# Mutating a minibinder against a Bacteroidota cAMP-binding domain

The target is a Bacteroidota cAMP-binding domain, from CRP or a regulatory subunit of cAMP-dependent protein kinases.

Target sequence: MTEFISIIQNVSRFITLTREEELLFTSLLRMQKVRKKQFIVQPEYVCQYRTYIATGALRSYFMGNDGQEYTIALAVDDWWISDFTSYIYQEPATLFVEAMENSTLIQISYQNEQMLYEKLPKFERFFRLHSQRGAAAIQKRMLGSISKTAEERYEEMQKKYPQFLQRFPQYVIASYLGMTTQFLSRIRNQKLK

Starting binder: FDLERILKAIEKQPDIANLKHLAKQFGIYLRSNGDFFSPDEKAQLEEVYEILVEEIERRERES

Predicted starting complex, target first:
Amino acid sequence: MTEFISIIQNVSRFITLTREEELLFTSLLRMQKVRKKQFIVQPEYVCQYRTYIATGALRSYFMGNDGQEYTIALAVDDWWISDFTSYIYQEPATLFVEAMENSTLIQISYQNEQMLYEKLPKFERFFRLHSQRGAAAIQKRMLGSISKTAEERYEEMQKKYPQFLQRFPQYVIASYLGMTTQFLSRIRNQKLK
Amino acid sequence: FDLERILKAIEKQPDIANLKHLAKQFGIYLRSNGDFFSPDEKAQLEEVYEILVEEIERRERES
């Protein structure tokens, strides 16, 4: 029960739960510990779970035909991450989702989410609102990155998410910011002087 | 969002490698999240994507 406090608080930012509703919700969840470099989603397999990060750091990325990794999302404690298109439509994933450190995850299966909606319809509102805010944030990042230099993108990330630099390796950060690892290293060295 | 401002920002990006990476990420984001946008938002983002690709191709022809 203590291990579910963080996901309940996360959900409670959007909807109000009684104690009985919390117990029903958490009865449909599973805890999963994953090791650094473990995949929770791999291409060609259907993403079976929505994933909440109780503690840890994960990334999602696309492997291009050129052998390049295109980092799509970085997620830390109190965030959600998956291949959401694969999960929502129950179709094979196109992204990898990988633990970047030892992590404790809380997951709901697609089947248990449908049962959750039948028993507690307010969770339809939660996931809709959560998804809309996520899409808005992604759109803002996509459009904002076009008008900014590589250095400005680095500074914004450092200000908004200072923990990313310690929790993710440089090549992942560089991919996320749309720059080479060499250029990121130069920016970081200049800032440390 | 202001499409004309975005067009000018694309033209001002000095590094084609950055534009190529952004265009790839843009395409992946649209594929992974496109159904969460309204039809109008999706159409606008697809237009930005096309402009990114066109600018990259223009620079490659001229280099």
């Amino acid at each position: 029960m203590t291990e579910f406090i963080s996901i309940i608080q996360n959900v409670s930012r959007f909807i109000t739960l009684t104690r009985e509703e919390e117990l029903l919700f958490t009865s449909l969840l599973r805890m999963q510990k994953v090791r650094k470099k473990q995949f929770i989603v791999q291409p060609e397999y259907v993403c079976q779970y929505r994933t909440y990060i109780a503690t840890g750091a994960l990334r999602s990325y696309f492997m291009g035909n050129d052998g390049q990794e295109y980092t799509i999302a970085l997620a830390v404690d109190d965030w959600w991450i998956s291949d959401f298109t694969s999960y929502i439509y129950q179709e094979p994933a196109t992204l990898f989702v990988e633990a970047m450190e030892n992590s404790t995850l809380i997951q709901i299966s697609y089947q248990n989410e449908q049962m959750l909606y039948e028993k507690l319809p307010k969770f339809e509102r939660f996931f809709r609102l959560h998804s809309q805010r996520g899409a808005a944030a992604i759109q803002k990042r996509m459009l904002g990155s076009i008008s900014k230099t590589a250095e400005e993108r680095y500074e914004e990330m450092q200000k908004k998410y200072p923990q990313f630099l310690q929790r993710f390796p440089q090549y992942v950060i560089a991919s996320y910011l749309g720059m080479t690892t060499q250029f990121l290293s130069r920016i970081r060295n200049q800032k440390l002087k | 969002f202001d499409l004309e401002r975005i067009l000018k920002a694309i033209e001002k990006q000095p590094d084609i490698a950055n534009l190529k990476h952004l265009a790839k990420q843009f395409g992946i984001y649209l594929r992974s999240n496109g159904d969460f946008f309204s039809p109008d938002e999706k159409a606008q983002l697809e237009e930005v994507y096309e402009i990114l690709v066109e600018e990259i191709e223009r620079r490659e022809r001229e280099s």

Every structure and binding effect described here is computed, not measured.

## Candidate 1: F37L

Binder loop residue F37 rests on target A135 and Q139. With F37L, affinity will probably increase, and the mutation is kept. Leucine holds both contacts, suggesting that a ring is unnecessary here. Binder R5 also gains a hydrogen bond to the backbone of target S147.

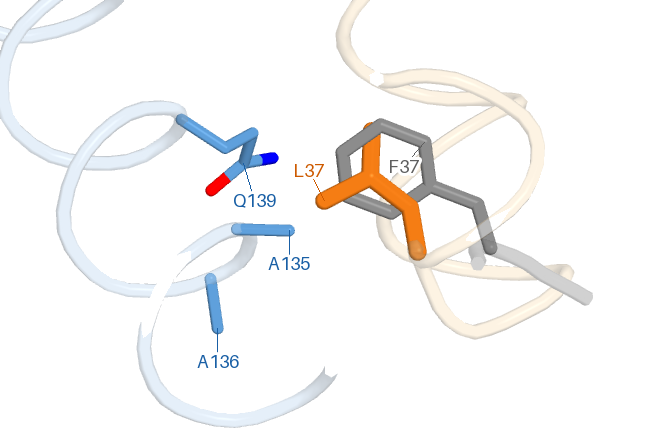
F37L beside target A135, A136 and Q139, with the old side chain gray, the new one orange and target residues blue. The close-ups each come from a single predicted structure, whose polar contacts are dashed; only those that persist from model to model count as bonds in the text.

## Candidate 2: F1V and Q44S

Binder F1 touches target L143, and binder Q44 hydrogen-bonds to target Q139. The pair is predicted to badly underperform the best design so far and is dropped. Valine only grazes L143 and serine has no steady partner, so both may be too short.

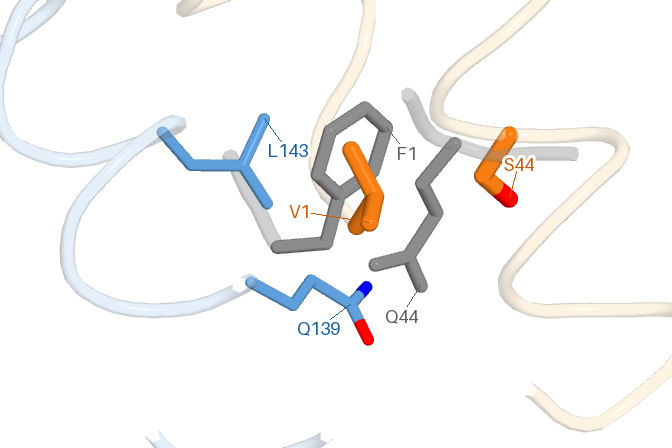
F1V and Q44S with target Q139 and L143.

## Candidate 3: Q25M and S32T

In binder helix 2, Q25 lies against target Y70 and M142, while the S32 backbone hydrogen-bonds to target T85. The prediction comes out better, and both mutations carry forward. Methionine meets target Y70 and I72; threonine keeps the bond and adds target T94 and L95. Extra nonpolar contact at either position could be responsible.

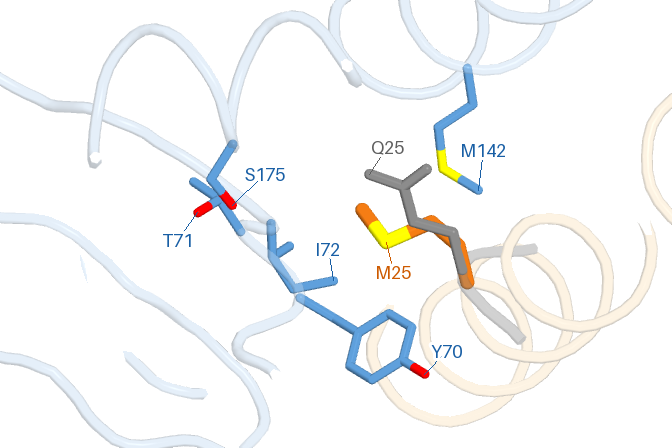
Q25M among target Y70, I72 and M142.

## Candidate 4: F1H and N33M

Binder F1 sits on target L143, while binder N33 brushes target I72, T85 and A135. The modelled hold loosens, so neither mutation stays. Methionine reaches target F84 and A135, but histidine makes no lasting contact, a loss that may outweigh the gain.

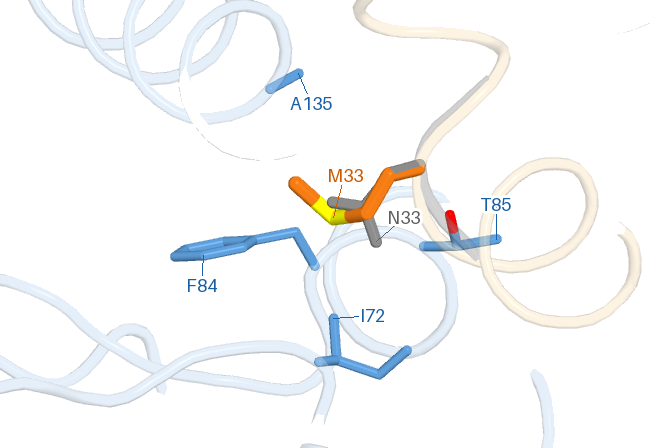
N33M near target I72, F84, T85 and A135.

## Candidate 5: K24R and F36W

Binder K24 lies along target F62 and Y70; binder F36 nestles among target F84, T85, I88 and S131. Affinity is expected to fall sharply, and the pair is discarded. Arginine retains only Y70, and tryptophan only I88 and S131. Either larger side chain may fit poorly.

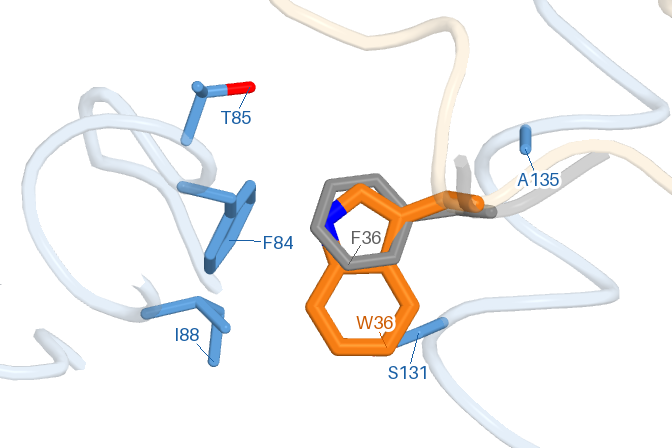
F36W with target F84, T85, I88 and S131.

## Candidate 6: A9Q and Y29F

Binder A9 touches target I146. Binder Y29 contacts target I72, A135, I138, Q139 and M142, and hydrogen-bonds to the A135 backbone. This candidate is predicted to outperform the best design so far and replaces it. Glutamine stays on I146, and phenylalanine keeps the ring's neighbors without the hydrogen bond. The hydroxyl seems dispensable in this largely nonpolar patch, though either mutation could supply the gain.

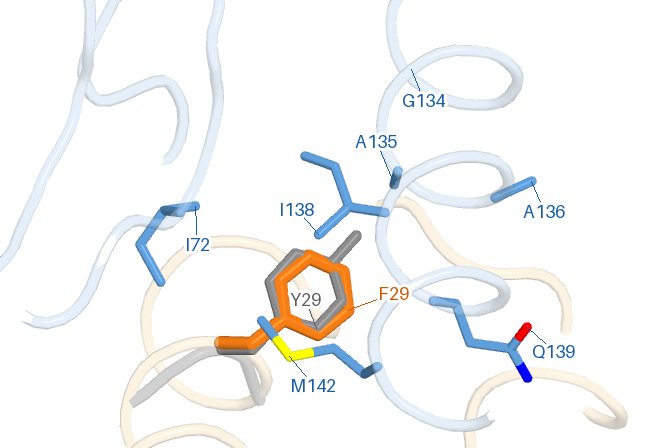
Y29F among target I72, A135, I138, Q139 and M142.

## Candidate 7: E41T and L45H

In binder helix 3, E41 touches target A136 and Q139, bonding to the latter through its backbone. Binder L45 covers target Q139 and L143. The computed result is far worse, and both mutations are dropped. Histidine hydrogen-bonds to Q139, but threonine disengages and the binder shifts, its K24 and M25 leaving target Y70. That wider disruption may explain the cost.

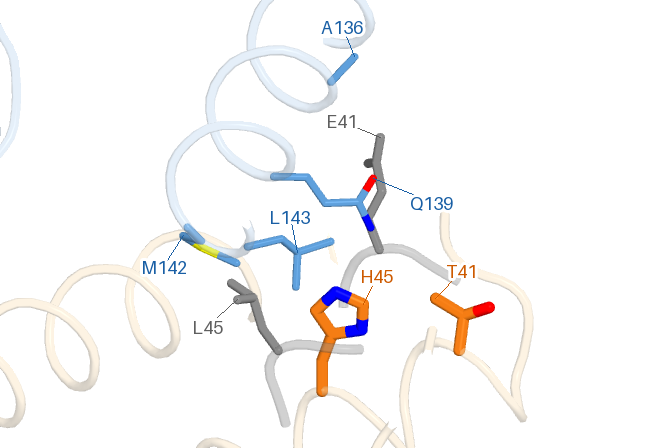
E41T and L45H beside target A136, Q139 and L143.

## Candidate 8: L37A

Binder L37 contacts target A135 and Q139. With L37A, the predicted grip weakens greatly, so leucine stays. Alanine only skims A135. Since leucine also beats phenylalanine, this site appears to favor a medium-sized hydrophobic side chain.

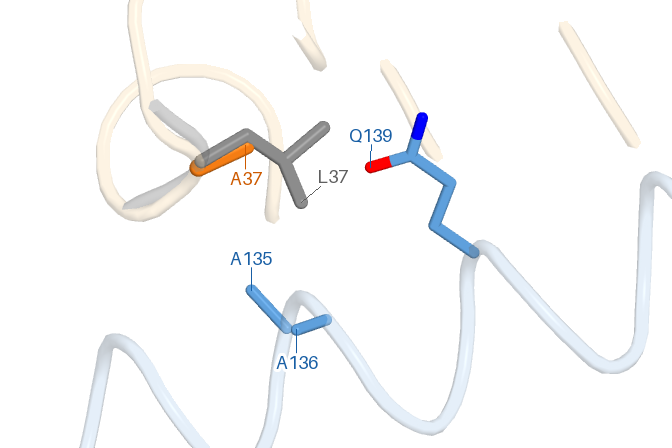
L37A with target A135, A136 and Q139.

## Candidate 9: F26L and L52I

Binder F26 spans target M142, L143 and I146, the last also grazed by binder L52. Affinity is expected to decrease, and the pair is set aside. Leucine scarcely reaches M142, and isoleucine has no steady contact. Losing the ring's broad hydrophobic coverage is a plausible cause.

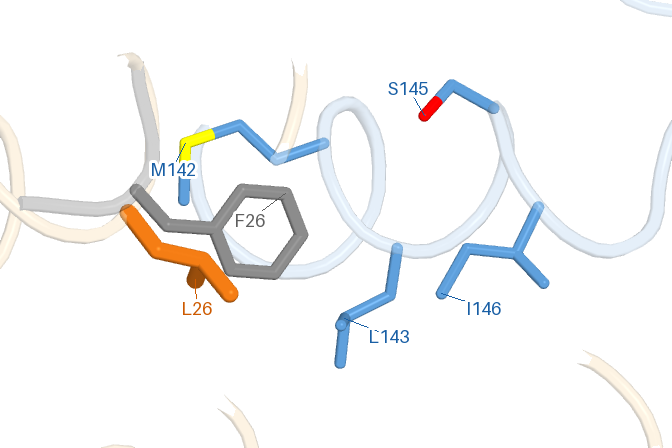
F26L beside target M142, L143 and I146.

## Candidate 10: F1L and L45R

Binder F1 and L45 share target L143, and L45 also meets target Q139. The pair trails the best design so far by a wide predicted margin and is dropped. Those contacts survive, and arginine adds a hydrogen bond to Q139, so local contacts do not explain the result. Losses elsewhere, including binder R5's bond to target S147, may contribute.

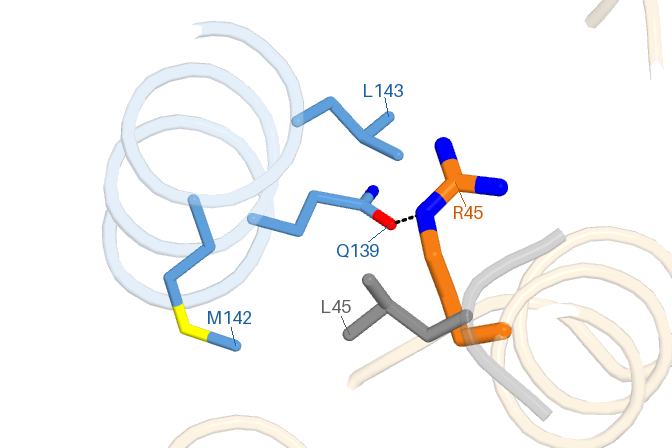
L45R near target Q139, M142 and L143.

## Candidate 11: H21E and D35Y

Binder H21 hydrogen-bonds to target Q68 and leans on target Y70; binder D35 hydrogen-bonds to target Y89. The prediction is much worse, and neither mutation is kept. The binder cannot be placed reliably, leaving its new contacts unknown. Disturbing either polar pairing might be responsible.

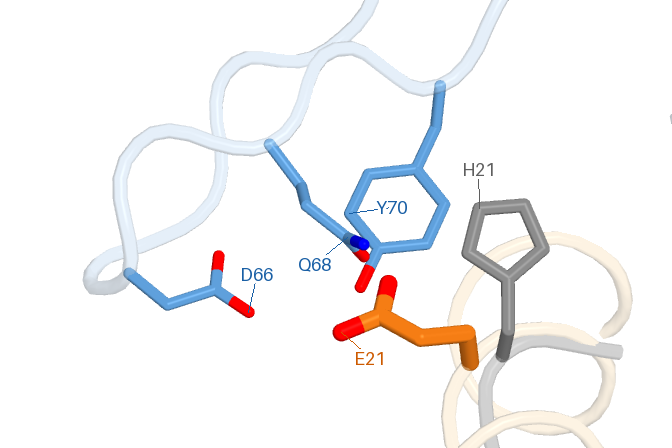
H21E, overlaid on the earlier design's pose, with target D66, Q68 and Y70.

## Candidate 12: I28V and R31Q

Binder I28 touches target F62, Y70 and I72, and binder R31 hydrogen-bonds to target T94. The modelled hold is about unchanged, so the pair is not adopted. Valine keeps only F62, while glutamine preserves the bond, suggesting some tolerance for shorter side chains.

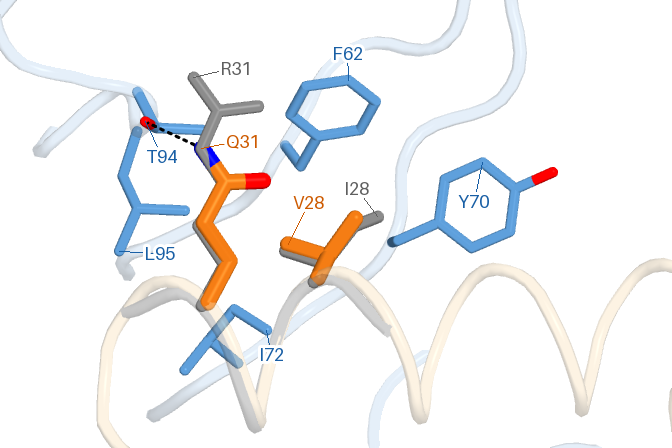
I28V and R31Q with target F62, Y70, I72 and T94.

## Candidate 13: F29I and F36Y

Binder F29 contacts target I72, A135, I138, Q139 and M142; binder F36 meets target F84, I88 and S131. Predicted affinity stays roughly level, and both phenylalanines remain. Isoleucine retains I72, I138 and M142, while tyrosine trades F84 for target Q132. Enough hydrophobic contact apparently survives.

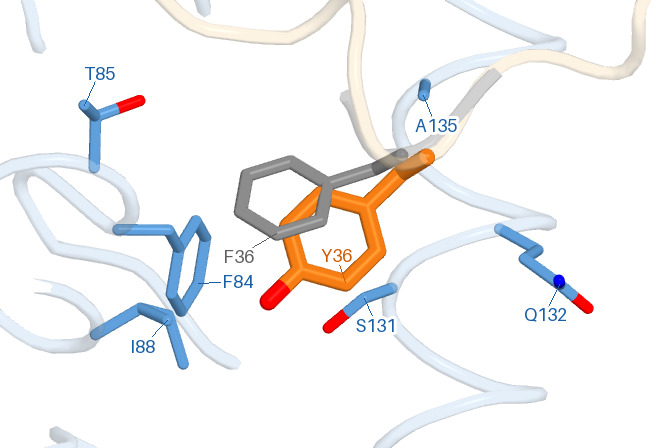
F36Y among target F84, I88, S131 and Q132.

## Candidate 14: F29L and Q44L

Binder F29 fills that same patch, and binder Q44 hydrogen-bonds to target Q139. This candidate is predicted to fall far short of the best design so far and is discarded. Binder L29 loses target I72 and A135, while binder L44 exchanges the bond for contact with target L143. Both candidates that replace Q44 fare badly, hinting that its bond matters, though neither isolates it.

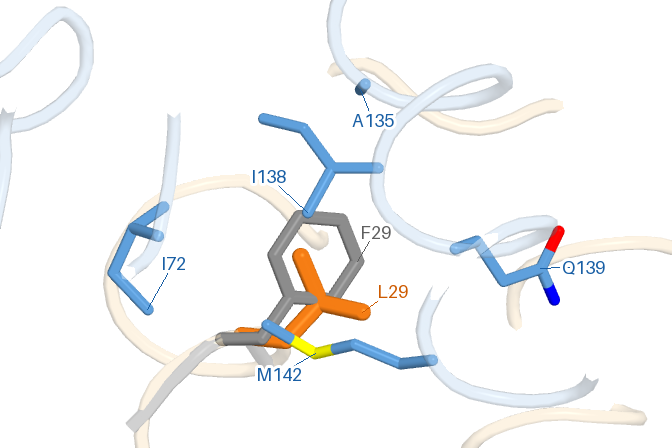
F29L with target I72, A135, I138, Q139 and M142.

## Candidate 15: L22W and L45Q

Binder L22 rests on target I146, and binder L45 on target Q139 and L143. The computed result is better, and both mutations are kept. Tryptophan stays on I146, glutamine hydrogen-bonds to Q139, and binder I6 picks up L143. Histidine and arginine at binder position 45 also bond to Q139 in much poorer candidates, so that bond alone is an unlikely explanation. Glutamine's fit or tryptophan's broader surface may help.

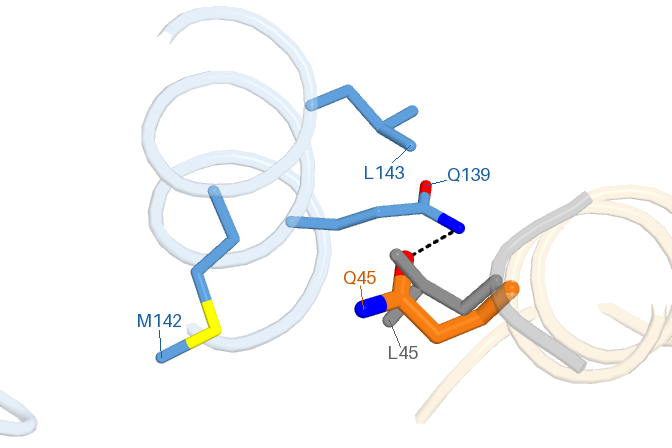
L45Q beside target Q139, M142 and L143.

## Combined mutations: A9Q, L22W, Q25M, Y29F, S32T, L45Q and F37L

Candidate 15 is the best overall, predicted to be far better than the start, with a confidently modelled interface.

Final binder: FDLERILKQIEKQPDIANLKHWAKMFGIFLRTNGDFLSPDEKAQQEEVYEILVEEIERRERES

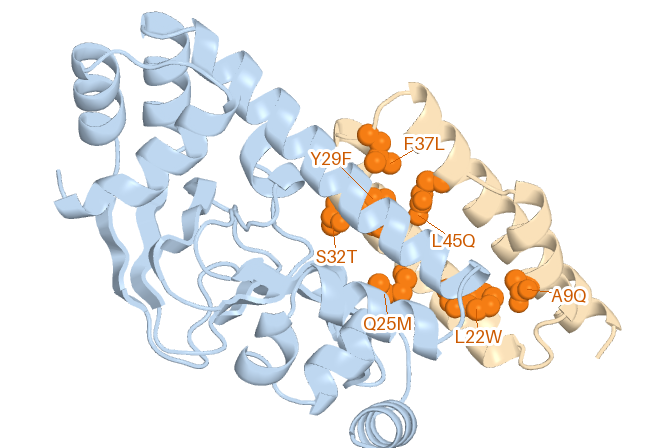
The final complex, with the target pale blue, the binder pale orange and side chains that differ from the start as orange spheres.

The predictions favor a hydrophobic face on binder helix 2. Its aromatic W22, F26 and F29 cover the target helix from I138 to I146, its M25 and I28 meet target Y70, and its T32 and F36 reach target L95 and I88 respectively. Binder loop position 37 does best with leucine, the only preference tested in isolation.

Around this face, the favored design keeps hydrogen bonds from binder R5, H21, R31 and D35 to target S147, Q68, T94 and Y89 respectively, and from binder E41 and Q45 to target Q139.

The predictions argue against alanine at binder position 37. Less certainly, because the mutations come in pairs, they discourage shrinking binder F26, placing tryptophan at 36, or replacing F1, H21, D35, E41 or Q44.